User: The target is a bacterial enamine/imine deaminase.

Target sequence: MNPIFSDKAPKAVGPYCHAMESKGMLYLSGQLPIEPETMKIVSNDIELQTKQCLKNISSTLFEAGCSLNSVVKTTIFLRDMDNFVKINAIYDEFFGSHKPARSCIEVARLPMDAKIEIELIAEM

Starting nanobody, numbered sequentially: QLQLVESGGGLVQAGGSMRLSCAASGSVSFVWGGWHRQAPGKQRELVAAIRDDTTMYDDSVKGRFTISRDNTKNTVYLQMNSLKVEDTAVYYCARRPRKGSAEFYWGQGTQVTVSS

Predicted structure:
Amino acid sequence: MNPIFSDKAPKAVGPYCHAMESKGMLYLSGQLPIEPETMKIVSNDIELQTKQCLKNISSTLFEAGCSLNSVVKTTIFLRDMDNFVKINAIYDEFFGSHKPARSCIEVARLPMDAKIEIELIAEM
Amino acid sequence: QLQLVESGGGLVQAGGSMRLSCAASGSVSFVWGGWHRQAPGKQRELVAAIRDDTTMYDDSVKGRFTISRDNTKNTVYLQMNSLKVEDTAVYYCARRPRKGSAEFYWGQGTQVTVSS
Repeated sequence: MNPIFSDKAPKAVGPYCHAMESKGMLYLSGQLPIEPETMKIVSNDIELQTKQCLKNISSTLFEAGCSLNSVVKTTIFLRDMDNFVKINAIYDEFFGSHKPARSCIEVARLPMDAKIEIELIAEM
Repeated sequence: QLQLVESGGGLVQAGGSMRLSCAASGSVSFVWGGWHRQAPGKQRELVAAIRDDTTMYDDSVKGRFTISRDNTKNTVYLQMNSLKVEDTAVYYCARRPRKGSAEFYWGQGTQVTVSS
């Protein structure tokens, strides 16, 4: 097993790594919409938060030697399912023709009062 | 022993172009290729990467740099256009084999210096 820490993603501020490689699979920690340079939530706007989560994901995937087409499963945690249509449009554009397996769940709260968090699993 | 051989670096004036090459010795097939750079006093950063037909670029080089590969020569290229003084760094090739461990193989680094 190989933990991965990224310099381009938000700094890990707890007992976890950015991603863990095991047996040819990459398990990403849930990505909050944190701007890496400020370590703050990028905006109160759900569309900007979604874009920041996906940007952090893209950087981590490529640093680990993966790509967007390597992703096999995503899980989306939303504070408000009424935002699904908005975030789904951004998600669809991000993955293009690639369609990972997906779960989307409404949750009571997310760290730092974020409106969205996304985790994923990818092939190495 | 597998080695990555980088070439193409040197001195160039701002606004100029340069092409870096990263050839792998041996017959190993690679799934991922990328270029990192490290400017003086800064951390090494991923600049561009390619896996299969998908590419990724850091925002600071998007539109100016192009990564490509030639599987027949087992080589990855970085075409750098419209170079800026802030692109001055040691550029490192990194590649990951298609089979085996998830470890990266690294080149020795090549200096790129952009003068104003």

Model: Every structure and shift in binding described here is a computational prediction rather than an experimental observation.

User: What do V31I in CDR1 and R51F in CDR2 do to the nanobody?

Model: Together they are predicted to weaken binding greatly. V31 has no steady contact, but R51 hydrogen-bonds to the backbone of target G65 and M124 and rests against C66 and S67. Phenylalanine cannot make those bonds, a possible cause, though the variant cannot be placed reliably.

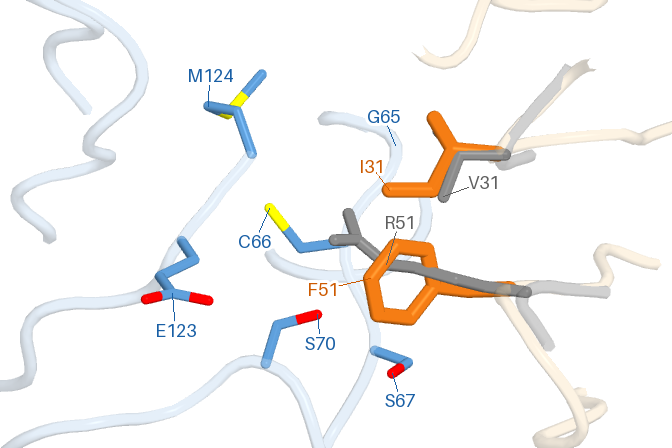
R51F and V31I overlaid on the starting pose, with old side chains gray, new ones orange and target residues, including G65, S67 and M124, blue. Dashes in these pictures mark polar contacts in a single prediction; a bond that most other predictions lack is treated as absent in the text.

User: What about A49Y in CDR2?

Model: It underperforms in silico. The small A49 sits against target F62, where tyrosine may not fit, although the variant's position is uncertain.

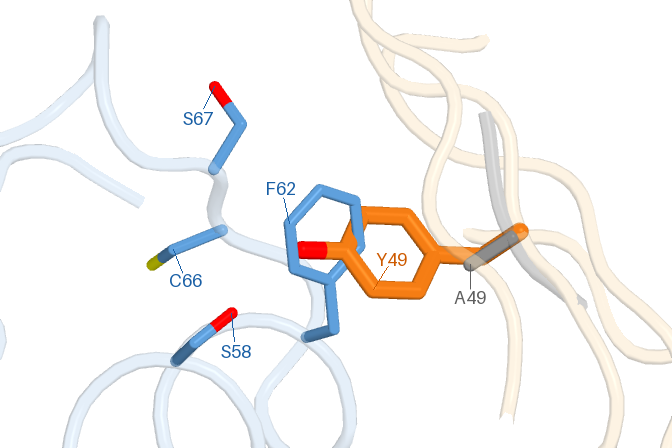
A49Y overlaid on the starting pose near target S58 and F62.

User: And T55Y in CDR2 with R96F in CDR3?

Model: This variant is a poorer predicted binder, with no dependable pose. T55 only grazes target F62, whereas R96 hydrogen-bonds to the target backbone at G65 and M124, so losing arginine may matter more.

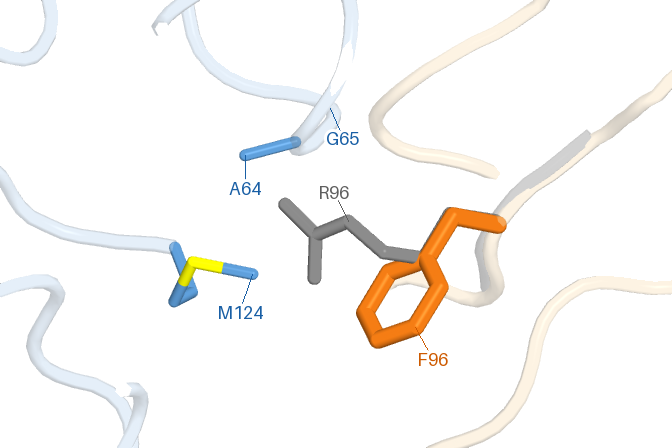
R96F overlaid on the starting pose near target G65 and M124.

User: How do R51L and T54W, both in CDR2, fare?

Model: The variant is predicted to bind much more weakly, and its placement is unresolved. T54 touches target S67 and hydrogen-bonds to N69. Hydrophobic replacements for it and R51 probably leave the target's polar groups without partners.

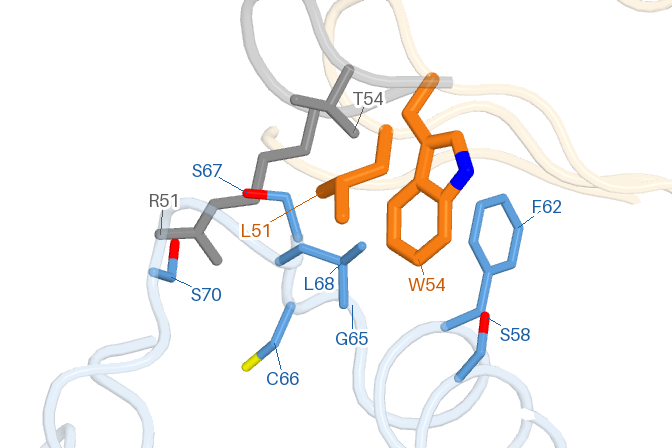
R51L and T54W near target F62, S67 and L68.

User: What if A49Y and R51F are combined?

Model: They underperform the starting design by a wide margin in silico. No reliable pose emerges, but crowding at target F62 may compound the loss of R51's hydrogen bonds.

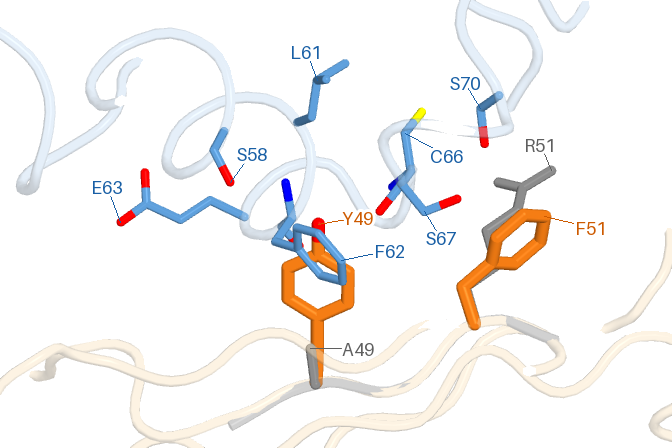
A49Y and R51F overlaid on the starting pose near target F62, C66 and S67.

User: And T55K with F104V in CDR3?

Model: The pair is predicted to weaken binding. F104 covers target A64 and G65, which the shorter valine may struggle to reach. The pose is uncertain, however, and the new charge at binder position 55 could contribute.

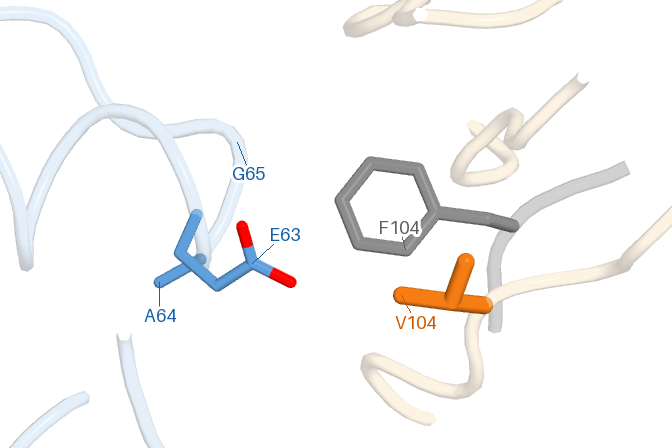
F104V near target E63, A64 and G65.

User: What happens with R51S and T54E?

Model: This variant outperforms the start in silico and becomes the current lead. S51 merely brushes target S67, giving up arginine's hydrogen bonds, and binder R96 loses its bond to target M124. But E54 hydrogen-bonds to target S67 and N69 and the backbone of L68 and N69, while binder W32 gains contact with target C66. A carboxylate suits the exposed backbone NH groups at the start of a helix, which may explain the gain, though neither change is tested alone.

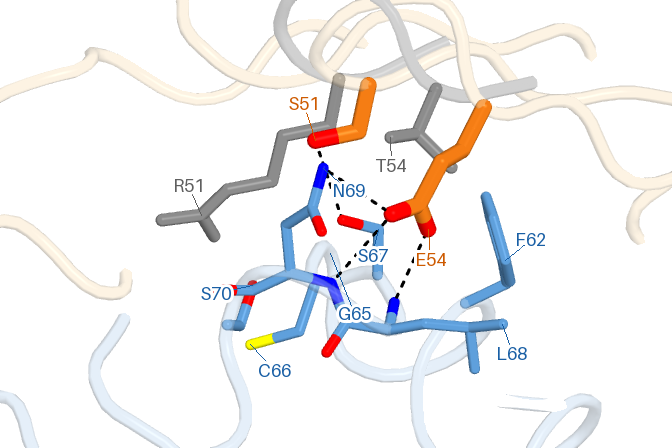
R51S and T54E near target S67, L68 and N69.

User: What about adding S51H and, in CDR3, G100R?

Model: The result is a better predicted binder, so both join E54 in the current lead. H51 reaches further than serine, lying against target C66 and S67 and hydrogen-bonding to S67. Where G100 only skims target G24, R100 meets target E123 and M124 and forms a salt bridge with E123. Either change could account for the improvement.

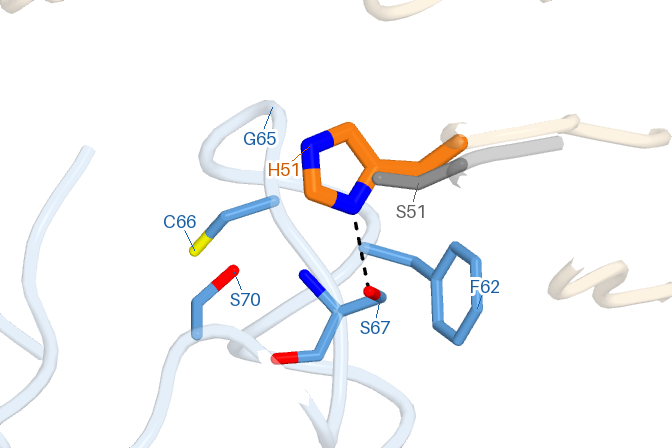
S51H near target C66 and S67.

User: How does W32N in CDR1 do with T55Y?

Model: The variant is predicted to bind far more weakly than the current lead and has no settled pose. W32 hydrogen-bonds to the backbone of target F62 and covers G65 and C66. Asparagine is probably too small to do both, though T55Y may share the cost.

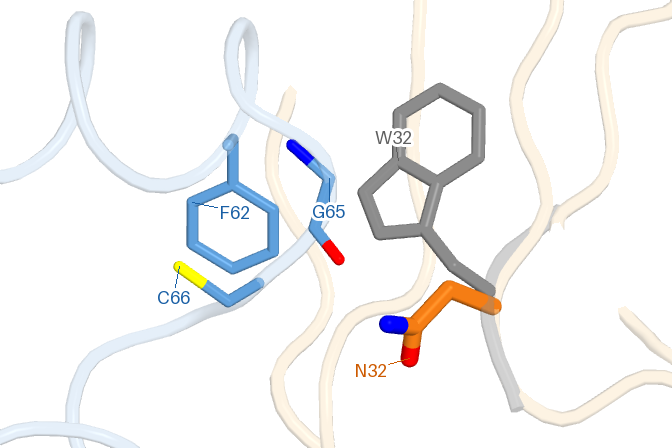
W32N overlaid on the lead's pose near target F62, G65 and C66.

User: And A49L with M56V in CDR2?

Model: They underperform heavily in silico. In the lead, A49 lightly touches target F62, and M56 lies against target K8 and F62. Leucine may crowd the site while valine falls short, but no trustworthy pose confirms this.

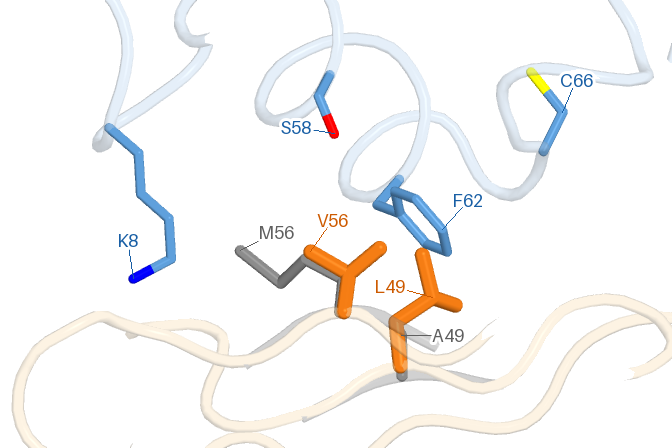
A49L and M56V overlaid on the lead's pose near target K8 and F62.

User: What about W32N with H51N?

Model: This is a much poorer predicted binder, with unclear placement. Both rings lying against target C66 become small amides, plausibly leaving that loop poorly covered.

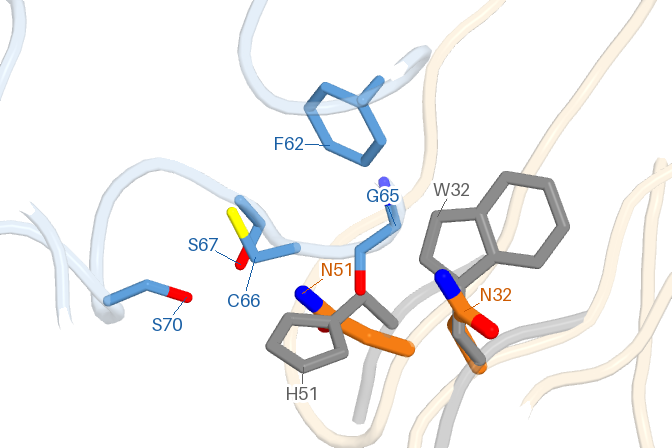
W32N and H51N overlaid on the lead's pose near target G65, C66 and S67.

User: And M56E with F104Y?

Model: They are predicted to weaken binding sharply. Glutamate would bring charge beside the hydrophobic target F62, and tyrosine adds a hydroxyl near target A64 and G65. Without a reliable pose, either remains a possible cause.

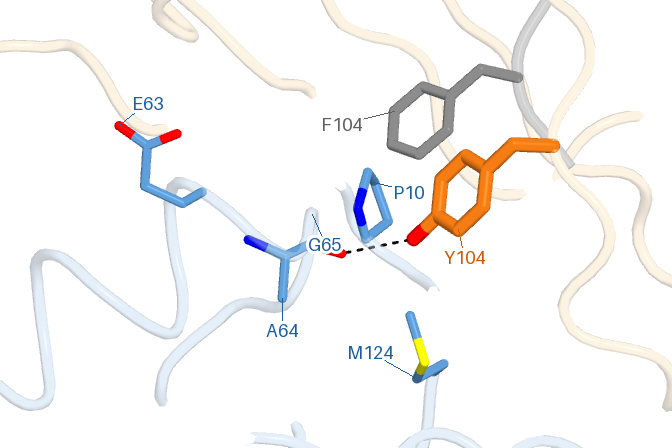
F104Y near target A64 and G65.

User: What does M56Y do alone?

Model: It is predicted to strengthen binding and is carried into the current lead. Methionine contacts target K8 and F62, whereas tyrosine contacts target S59 and F62. Its broad aromatic ring probably fits this helix face better than a flexible chain does.

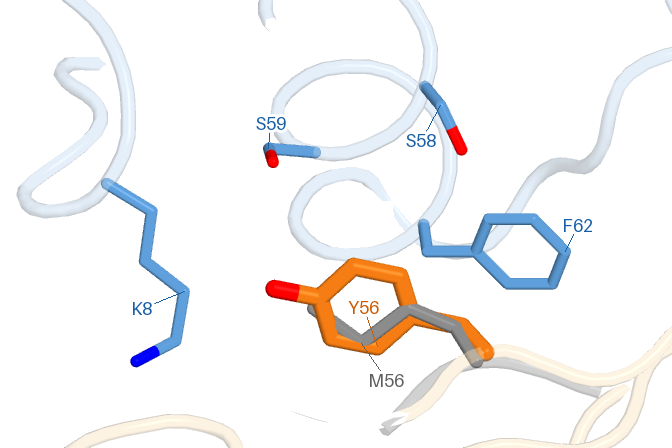
M56Y near target K8, S59 and F62.

User: How about W32Y with D53Q in CDR2?

Model: Predicted binding is essentially unchanged, so the current lead stays. Y32 keeps the hydrogen bond to target F62's backbone and lies against F62 and G65 instead of G65 and C66, suggesting that another aromatic donor can serve. Binder position 53 makes no steady contact either way.

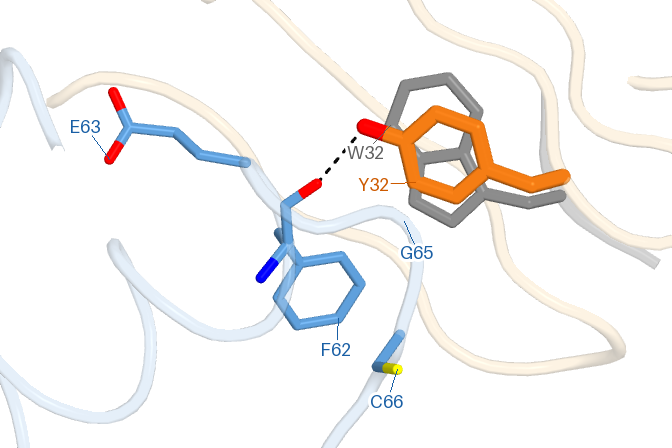
W32Y near target F62, G65 and C66.

User: And R96G alone?

Model: It is predicted to bind far more weakly. R96 hydrogen-bonds to target G65's backbone and leans on G65 and M124, while glycine holds no steady contact. Binder R100 also loses packing against target E123, as does binder A102 against target E21 and M124, so R96 may brace the surrounding CDR3.

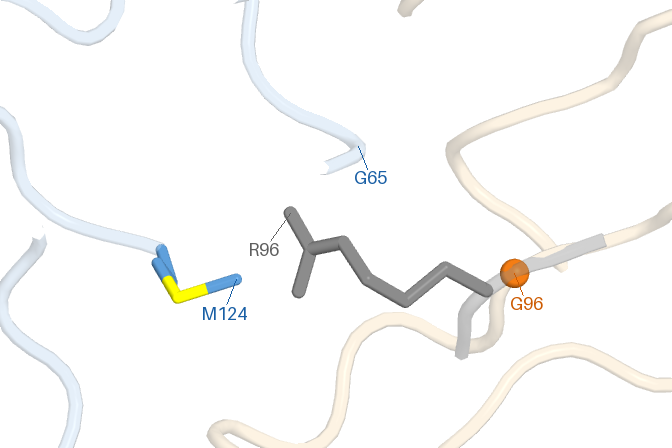
R96G near target G65 and M124.

User: What do H51Q and E54H do together?

Model: They underperform in silico. Q51 hydrogen-bonds to target S70 instead of S67. H54 keeps a bond to target N69 but loses those to S67 and the backbone of L68 and N69, consistent with a preference for carboxylate there. Binder A49 gains packing against target F62, but binder D58, R100 and A102 each lose some.

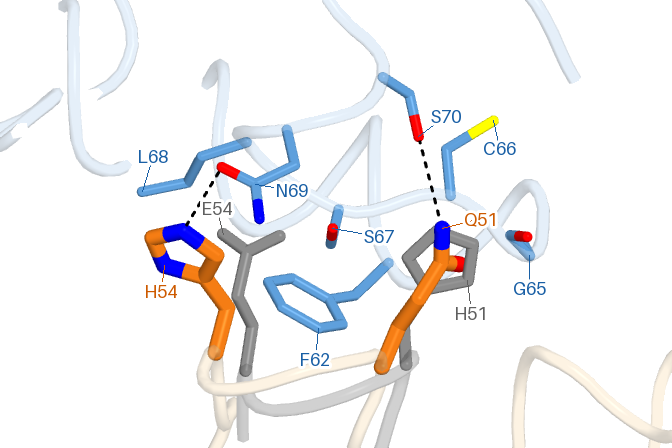
H51Q and E54H near target S67, L68, N69 and S70.

User: And D58E in CDR2 with R96N?

Model: The variant is a far poorer predicted binder. E58 preserves the salt bridge to target K8, but N96 has no steady contact. Despite new packing by binder E45 and R100, CDR3 loses packing against target E21 and E123, and binder L46 loses its backbone hydrogen bond to target K8. The resemblance to R96G suggests R96N contributes, without clearing D58E.

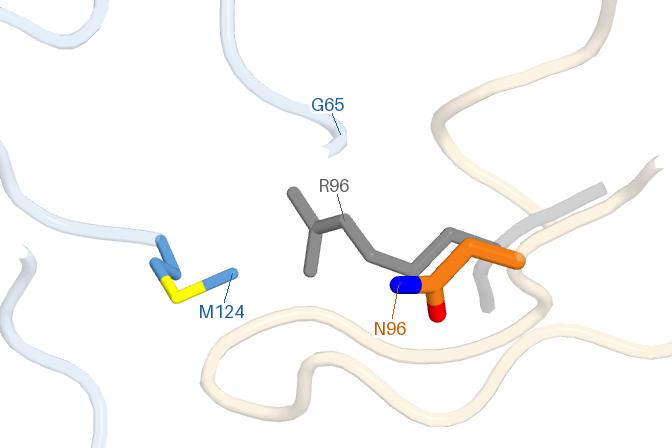
R96N near target G65 and M124.

User: What about Y56Q?

Model: It is predicted to weaken binding greatly, leaving the pose undetermined. A polar, flexible glutamine presumably cannot replace the ring against target S59 and F62.

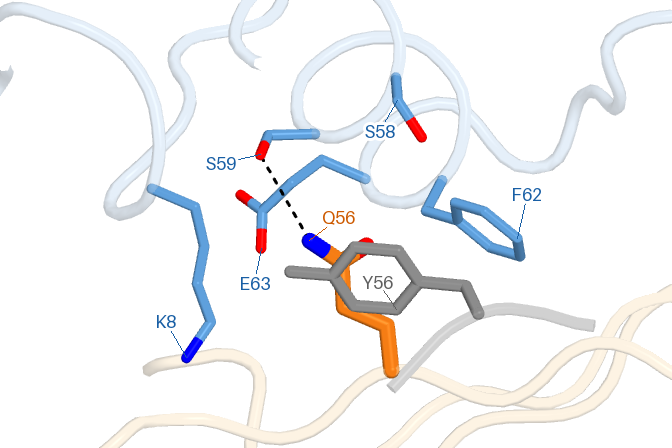
Y56Q near target S59 and F62.

User: And H51G with R96G?

Model: This variant underperforms severely in silico and cannot be positioned with confidence. Glycines remove the side chains that hydrogen-bond to target S67 and G65, and may also loosen both binder loops.

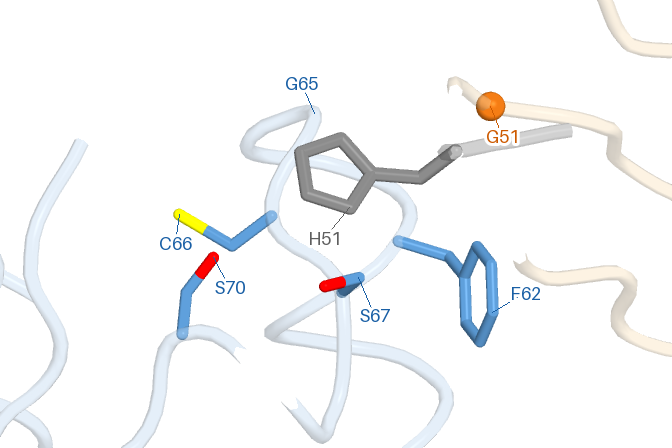
H51G near target C66 and S67.

User: Which design ranks highest overall?

Model: The current lead, carrying R51H, T54E, M56Y and G100R, is predicted to bind far more tightly than the start, with a confidently modelled interface.

Its sequence: QLQLVESGGGLVQAGGSMRLSCAASGSVSFVWGGWHRQAPGKQRELVAAIHDDETYYDDSVKGRFTISRDNTKNTVYLQMNSLKVEDTAVYYCARRPRKRSAEFYWGQGTQVTVSS

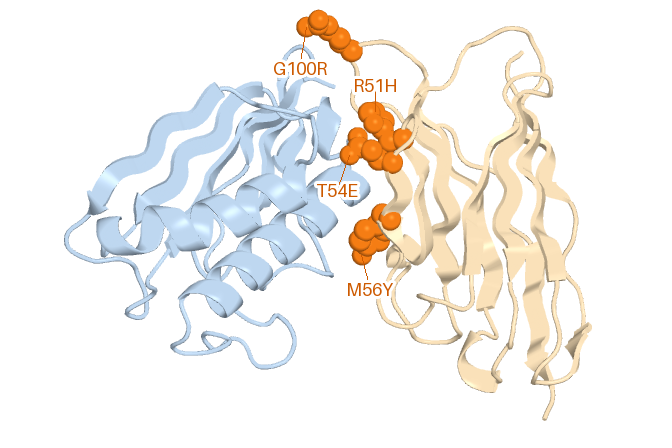
The final complex, with the target pale blue, the binder pale orange and side chains that differ from the start as orange spheres.

User: What does this target want from a binder?

Model: The predictions favor aromatic rings around target F62 and hydrogen bonds along target G65 to N69. The clearest evidence, from single changes, supports tyrosine at binder position 56, arginine at 96 and a small residue at 49. Paired changes support glutamate at 54, histidine at 51, arginine at 100 facing target E123, and tryptophan or tyrosine at 32.

The lead also retains F104 against target A64 and G65, and salt bridges from binder E45 and D58 to target K8 and from binder D59 to target K55, though none is tested in isolation.

The predictions disfavor bulk at binder position 49, glutamine at 56 and loss of arginine at 96. Less certainly, because the changes come in pairs, they argue against phenylalanine, leucine or glycine at 51, asparagine at 32, valine or glutamate at 56, and valine or tyrosine at 104.